The target is a bacterial HigA family addiction module antidote protein, or possibly one domain of it.

Target sequence: MMRNQMRPIHPGEILREEFVVPFGMSGNALARALHVPANRINAILNESRNLTADTALRLARFFGTTPEFWMNLQKTYELRLAEVSTGVVIQRSIKPNQPGLASPDRSSSPKRSKKVA

Starting nanobody, numbered sequentially along its chain: QVQLQESGGGLVAAGGSLRLSCAASGNINSRYIVGWYRQAPGKERELVASILGSILIDYADSVKGRFTISRDNAKNTVYLAMASLKPEDTAVYYCAAMSINVGNVFLTSVDDVDYWGQGTQVTVSS

Predicted structure:
């Protein structure tokens, strides 16, 4: 039996179980509210279609979230799916780059993750 | 406003189990990521477990396979079931809630947490 914390979670599961069902909405009602075809929303709710940036913007407006929340759900899903399928092979076959062998050039200067103070 | 109240802490022998509860006085809906941090004496507060809704879960590596986070929306309560407890699990455990409006889907920096509980002591004796 697979445990939830180990499986990939599609953004459609979060949208359905934590937003749509508790609000008593149908997929068709949500699609009308977002001004998109019903099959787009129903496919996302059935976890057969990726959540795109356009959909994220519409969901953010309608539910009062950020679009980043929805895109981060999709990103998290894709990474976990890849980790489950090919993560071990990747870890075994690709050697981490050593200091001094690769350019440190990151074309932007975003804040890097650091330990919380 | 949301107020968080932890319970279930105490003294337990190594290998034992405890279940912490975090009851909210407001409605913690799907708009908050909820979870647990812990702080051992002389250490920084560290993430233990995170849950968005009742579905999207993350654990610190040190507790994977031993701790289980869950959420009961009807009781407005988040739980941390702790099994196979070790002396290094000794800490004050804090319930935390963070708005999804930051864009995160897991608990992250302590600075982004909107609400903290008072903490409950867990002591694991050898």
């Amino acid at each position: 039996m697979m445990r939830n914390q180990m499986r990939p979670i599609h953004p459609g599961e979060i949208l359905r179980e934590e937003f749509v069902v508790p609000f008593g909405m149908s997929g068709n009602a949500l699609a009308r509210a977002l001004h998109v075809p019903a099959n787009r929303i129903n496919a996302i709710l059935n976890e057969s279609r990726n959540l795109t940036a356009d959909t994220a913007l519409r969901l953010a407006r309608f539910f009062g979230t950020t679009p980043e929340f929805w895109m981060n759900l999709q990103k998290t899903y894709e990474l976990r799916l890849a980790e489950v399928s090919t993560g071990v092979v990747i870890q075994r076959s690709i050697k981490p780059n050593q200091p001094g062998l690769a350019s440190p050039d990151r074309s932007s200067s975003p804040k890097r993750s650091k330990k919380v103070a | 406003q949301v107020q968080l109240q932890e319970s279930g802490g105490g003294l337990v022998a190594a290998g034992g189990s405890l279940r912490l509860s975090c009851a909210a006085s407001g409605n913690i809906n799907s708009r908050y990521i909820v979870g647990w941090y812990r702080q051992a004496p002389g250490k920084e507060r560290e993430l233990v477990a995170s849950i968005l809704g009742s579905i999207l879960i993350d654990y610190a590596d040190s507790v994977k396979g031993r701790f289980t986070i869950s959420r009961d929306n009807a009781k407005n309560t988040v739980y941390l079931a702790m099994a196979s407890l070790k002396p290094e699990d000794t800490a004050v455990y804090y319930c935390a809630a963070m708005s999804i409006n930051v864009g995160n889907v897991f608990l992250t920096s302590v600075d982004d947490v909107d609400y903290w509980g008072q903490g409950t002591q867990v002591t694991v004796s050898s």

All structures and mutational effects here come from computer prediction, not measurement.

## Mutant 1

Is predicted binding better after changing the binder's leucine 52 to alanine, glycine 53 to serine, aspartate 58 to tyrosine and glycine 103 to asparagine?

Result: No, it's far worse, so the starting design remains the reference. Leu52 lay against target Phe69, and the Gly103 backbone hydrogen-bonded to target Asn72. The mutant has no reliable placement, leaving the cause open.

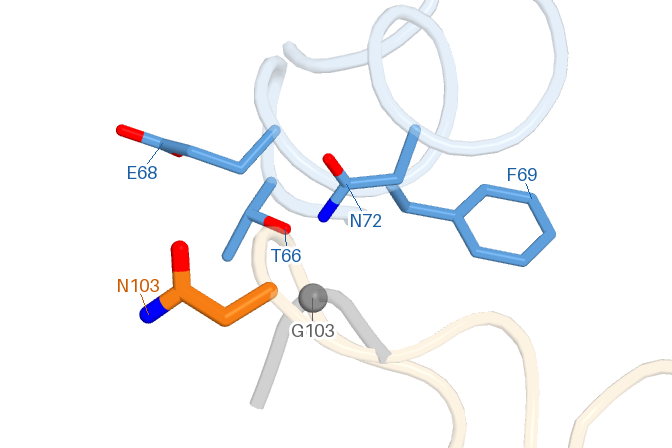
Glycine 103 (old, gray) to asparagine (new, orange), overlaid on the reference pose near target Phe69 and Asn72 (blue). Here and below, any dashes link polar atoms that lie close in one sampled model; the text follows the consensus of the predictions, so the two can differ.

## Mutant 2

Is the predicted effect of serine 30 to alanine and asparagine 101 to aspartate positive, negative or null?

Result: Roughly null, and neither edit is kept. Ala30 gives up serine's hydrogen bond to the target's Glu18 backbone but adds contact with target Phe19, perhaps an even trade. Binder position 101 stays peripheral.

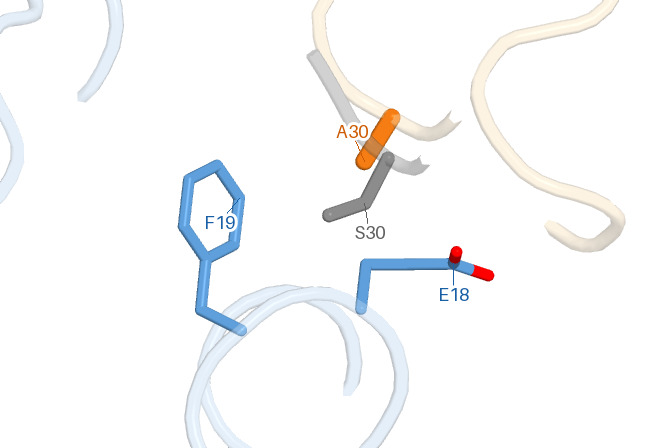
Serine 30 to alanine, beside target Glu18 and Phe19.

## Mutant 3

Is modelled binding impaired by serine 54 to glycine, isoleucine 57 to aspartate, aspartate 58 to serine and isoleucine 100 to leucine?

Result: Yes, severely. Leu100 reaches more target surface, but Gly54 loses both hydrogen bonds to target Glu18. As the binder shifts, its Val105 also leaves target Asn72 and Leu73. These losses may outweigh the gains.

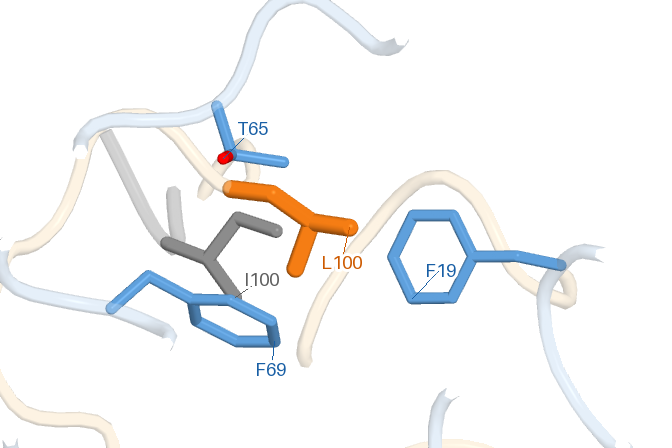
Isoleucine 100 to leucine, with target Phe19, Thr65 and Phe69.

## Mutant 4

Is predicted binding better after serine 30 to asparagine and isoleucine 57 to lysine?

Result: Better, yes, and this becomes the reference. In CDR1, Asn30 keeps the hydrogen bond to the target's Glu18 backbone while reaching target Phe19, combining what serine and alanine each offered. In CDR2, Lys57 and Tyr59 now rest on target Met6. Either edit could be responsible.

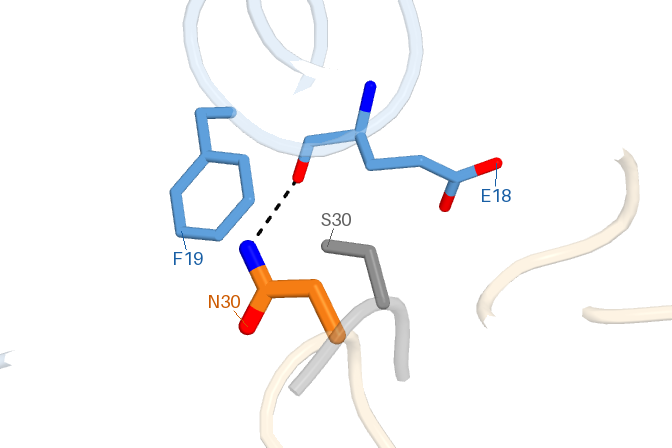
Serine 30 to asparagine, beside target Glu18 and Phe19.

## Mutant 5

Is the effect of valine 105 to leucine and phenylalanine 106 to isoleucine on predicted affinity positive, negative or null?

Result: Negative. Leu105 keeps valine's contacts and extends to target Thr76, but Ile106 loses the hold phenylalanine had there, and binder Tyr59 leaves target Met6. New hydrogen bonds from binder Asn101 apparently cannot compensate.

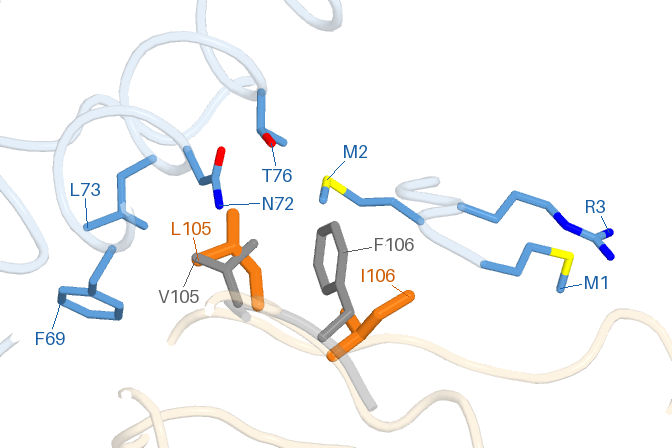
Valine 105 to leucine and phenylalanine 106 to isoleucine, with target Phe69, Leu73 and Thr76.

## Mutant 6

Is modelled binding impaired by leucine 56 to asparagine and aspartate 58 to serine?

Result: Yes, badly, and no dependable pose emerges. Leu56 covered target Ile9, while Asp58 had no consistent partner. Placing a polar amide against that hydrophobic residue is the likelier problem.

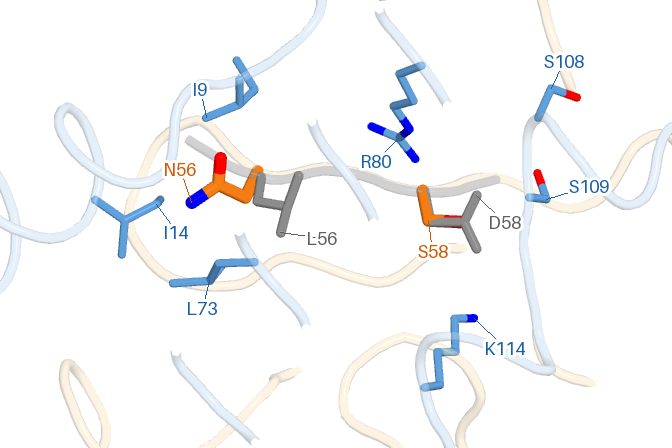
Leucine 56 to asparagine and aspartate 58 to serine, overlaid on the reference pose near target Ile9 and Arg80.

## Mutant 7

Is predicted binding better after asparagine 30 to serine, glycine 103 to alanine, asparagine 104 to aspartate and valine 105 to proline?

Result: No, it's much worse. Ala103 and Pro105 preserve their predecessors' contacts, but Ser30 retains only its hydrogen bond, and binder Leu56 slips off target Ile9. Stiffening CDR3 with alanine and proline may displace the binder.

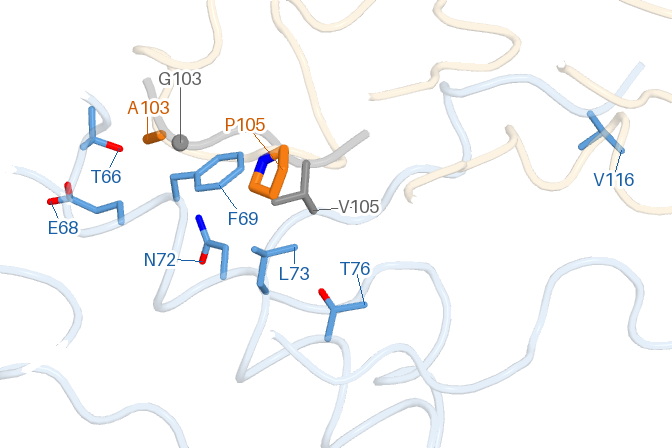
Valine 105 to proline and glycine 103 to alanine, with target Glu68, Phe69, Asn72 and Leu73.

## Mutant 8

Is the predicted effect of glycine 103 to phenylalanine and asparagine 104 to glutamate positive, negative or null?

Result: Strongly negative. Phe103 keeps the backbone bond to target Asn72 and adds contact with target Glu68, yet binder Ile55 and Tyr59 lose contacts elsewhere. The ring may crowd the helix, or Glu104 may be repelled by the acidic target residue nearby.

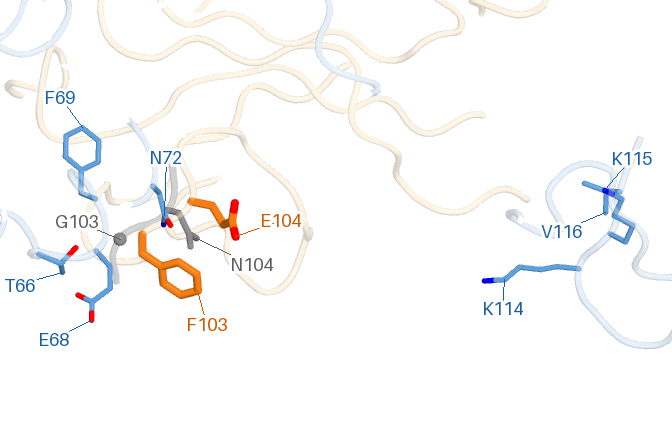
Glycine 103 to phenylalanine and asparagine 104 to glutamate, with target Glu68, Phe69 and Asn72.

## Mutant 9

Is modelled binding impaired by asparagine 30 to leucine, arginine 31 to valine, serine 54 to asparagine and asparagine 104 to tyrosine?

Result: Yes, greatly. Leu30 disengages from the target, and Val31 still touches target Phe19 but cannot make arginine's hydrogen bond to the target's Phe63 backbone. The other edited positions keep their contacts, suggesting that CDR1's lost polar groups matter.

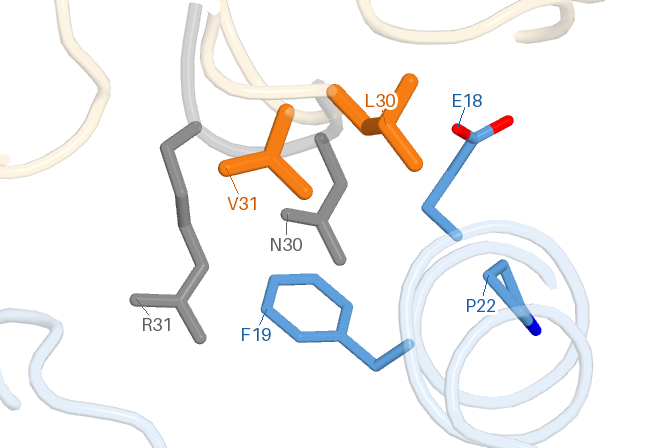
Arginine 31 to valine and asparagine 30 to leucine, near target Glu18 and Phe19, with the reference overlaid on the new pose.

## Mutant 10

Is predicted binding better after serine 54 to asparagine, glycine 103 to serine, valine 105 to proline and leucine 107 to alanine?

Result: No, far worse. Ser103 gains a backbone hydrogen bond with target Phe69, but Pro105 loses valine's contacts with target Asn72 and Leu73, and CDR1 loosens. The extra bond seems a poor exchange for that coverage.

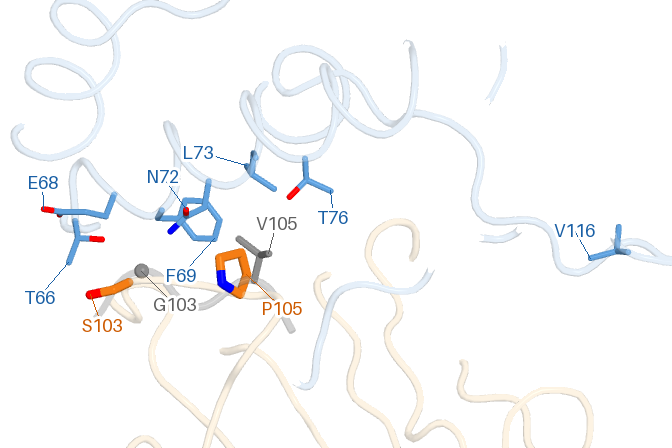
Glycine 103 to serine and valine 105 to proline, with target Phe69, Asn72 and Leu73.

## Mutant 11

Is the predicted effect of asparagine 101 to isoleucine and glycine 103 to arginine positive, negative or null?

Result: Sharply negative, with no convincing placement. Asn101 only grazed target Thr66, whereas Gly103 bonded to target Asn72 through its backbone. Such a close approach may leave little room for arginine.

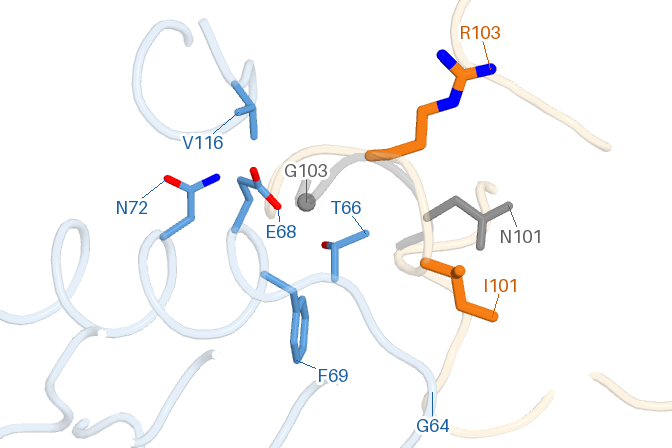
Glycine 103 to arginine and asparagine 101 to isoleucine, overlaid on the reference pose near target Thr66 and Asn72.

## Mutant 12

Is modelled binding impaired by isoleucine 55 to leucine and glycine 103 to histidine?

Result: Yes, heavily, and the pose becomes uncertain. Ile55 nestled against target Ile9, Glu13, Ile14, Glu17 and Glu18. Leucine is chemically similar, so suspicion falls more on the ring replacing Gly103.

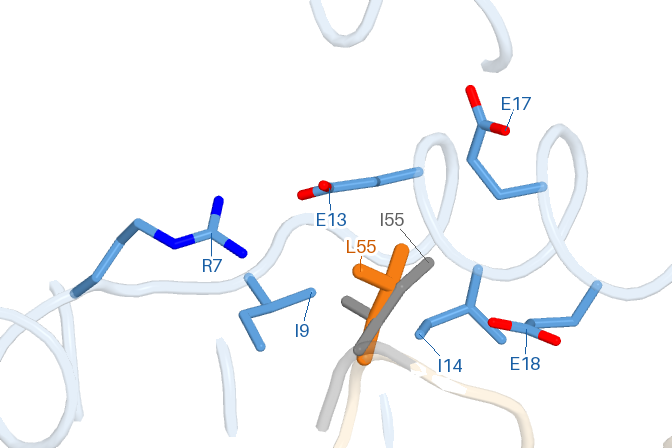
Isoleucine 55 to leucine, with target Ile9, Glu13, Ile14 and Glu18.

## Mutant 13

Is predicted binding better after glycine 53 to lysine and isoleucine 55 to aspartate?

Result: No, it's much worse, without a trustworthy pose. Asp55 brings negative charge to a site lined by target glutamates, which probably repel it. Lys53 might also strain CDR2.

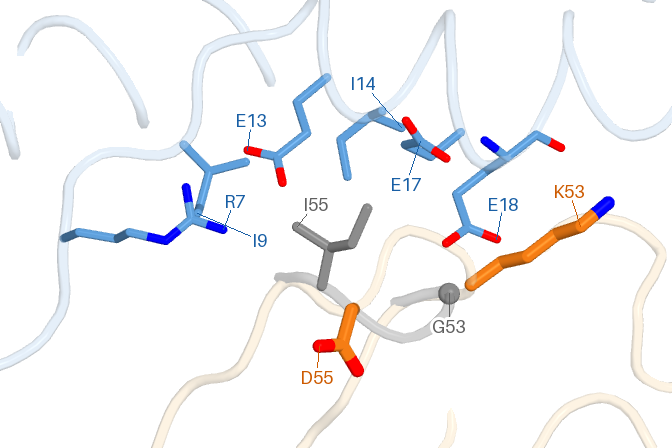
Isoleucine 55 to aspartate and glycine 53 to lysine, overlaid on the reference pose near target Glu13, Glu17 and Glu18.

## Mutant 14

Is the predicted effect of glycine 103 to aspartate and asparagine 104 to valine positive, negative or null?

Result: Strongly negative, and the binder cannot be placed reliably. Asn104 contributed little contact, so replacing the Gly103 that bonded to target Asn72 is more suspect, especially with an acid near target Glu68.

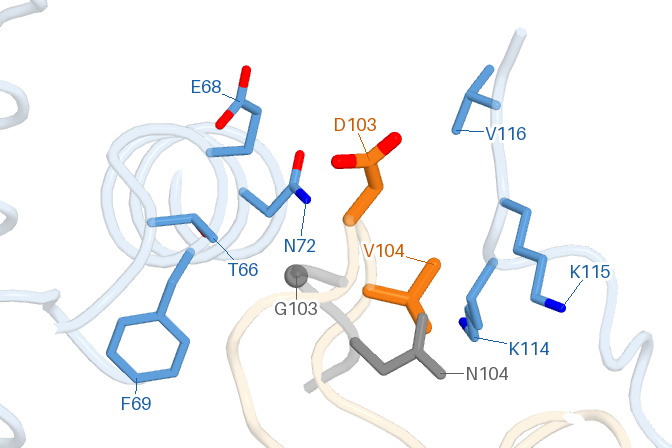
Glycine 103 to aspartate and asparagine 104 to valine, with target Glu68, Phe69 and Asn72.

## Mutant 15

Is modelled binding impaired by leucine 52 to phenylalanine and valine 102 to serine?

Result: Not at all; it's enhanced, and both edits enter the reference. Leu52 touched only target Phe69, while Phe52 also reaches target Ile14, Glu18 and Phe19. Ser102 makes no lasting contact, so the ring filling this largely hydrophobic patch is the likelier explanation.

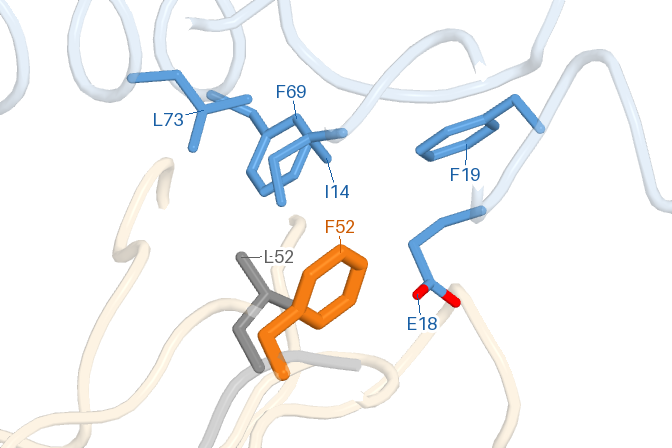
Leucine 52 to phenylalanine, among target Ile14, Glu18, Phe19 and Phe69.

## Mutant 16

Is predicted binding better after serine 54 to arginine, isoleucine 55 to serine, asparagine 101 to arginine and asparagine 104 to lysine?

Result: Better, yes, making this the reference. Ser55 trades isoleucine's broad contact for a hydrogen bond to target Glu13. Arg54 keeps the backbone bond to target Glu18, and Arg101 bonds to the target's Gly64 backbone as binder Arg31 releases it. The added positive charge may suit the nearby target glutamates, although no salt bridge appears.

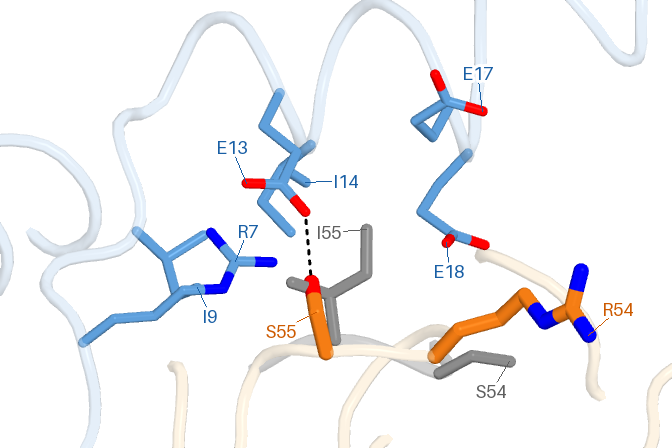
Isoleucine 55 to serine and serine 54 to arginine, with target Glu13, Glu17 and Glu18.

## Mutant 17

Is the predicted effect of phenylalanine 52 to tryptophan, lysine 57 to methionine, phenylalanine 106 to isoleucine and aspartate 111 to glycine positive, negative or null?

Result: Very negative, with no credible pose. Tryptophan may overfill the space Phe52 occupied, and Ile106 again removes the ring that rested on target Thr76.

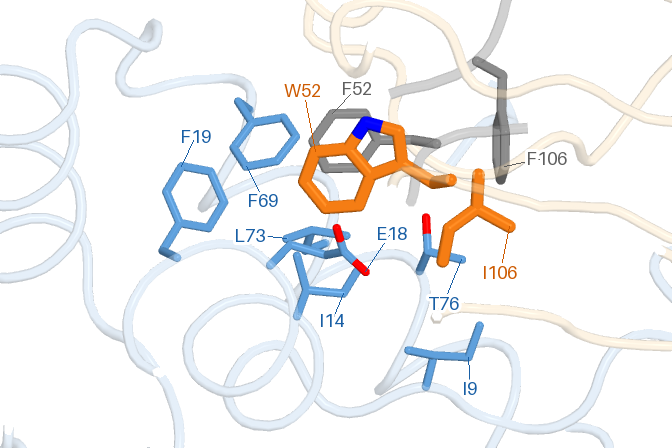
Phenylalanine 52 to tryptophan and phenylalanine 106 to isoleucine, with target Phe19, Phe69 and Thr76.

## Mutant 18

Is modelled binding impaired by lysine 57 to arginine, glycine 103 to phenylalanine, valine 105 to methionine and valine 110 to alanine?

Result: Yes, severely. Phe103 spreads across the target helix, and binder Arg57 and Asp58 engage target Arg80. However, Met105 abandons target Phe69 and Leu73, and binder Phe106 leaves target Thr76. The new contacts seem to displace more useful ones.

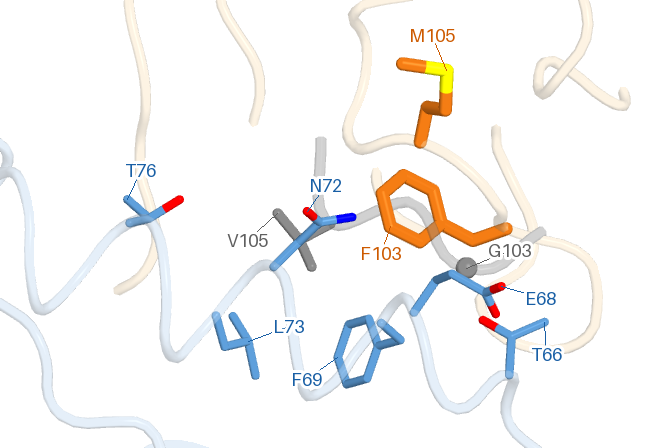
Glycine 103 to phenylalanine and valine 105 to methionine, with target Phe69, Asn72 and Leu73.

## What the target wants

The best design is mutant 16, which carries the edits from mutants 4 and 15. It has a confidently modelled interface and is predicted to bind far better than the starting nanobody.

Final sequence: QVQLQESGGGLVAAGGSLRLSCAASGNINNRYIVGWYRQAPGKERELVASIFGRSLKDYADSVKGRFTISRDNAKNTVYLAMASLKPEDTAVYYCAAMSIRSGKVFLTSVDDVDYWGQGTQVTVSS

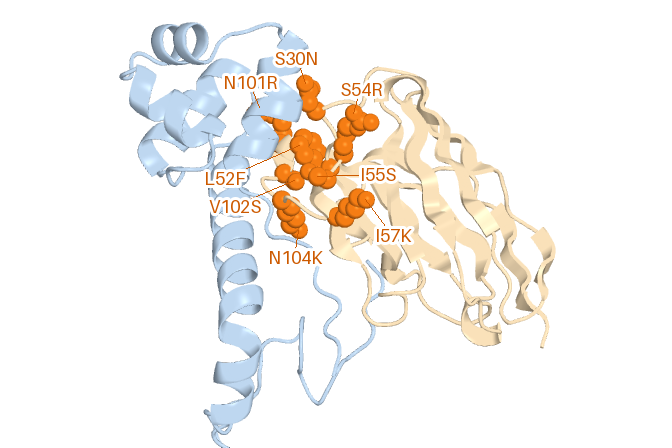
The final complex, with the target pale blue, the binder pale orange and side chains differing from the start as orange spheres.

The predictions favor hydrophobic side chains of fitting size. Binder Phe52 spans target Ile14, Phe19 and Phe69, while Leu56 covers target Ile9 and Tyr59 meets target Met6. Binder Ile100, Val105 and Phe106 follow the target helix from Phe69 to Thr76.

Around this core, they favor neutral polar or basic residues: binder Asn30 and Arg54 bonding to target Glu18, Ser55 to target Glu13, and Arg101 to the target's Gly64 backbone. Binder position 103 appears best left as glycine, its backbone bonded to target Asn72, since every mutant replacing it fares far worse.

The predictions discourage acids facing the target's glutamates, alanine or tryptophan at binder position 52, a polar residue at 56, proline at 105 and losing the ring at 106. Because every mutant combines edits, each of these preferences remains an inference.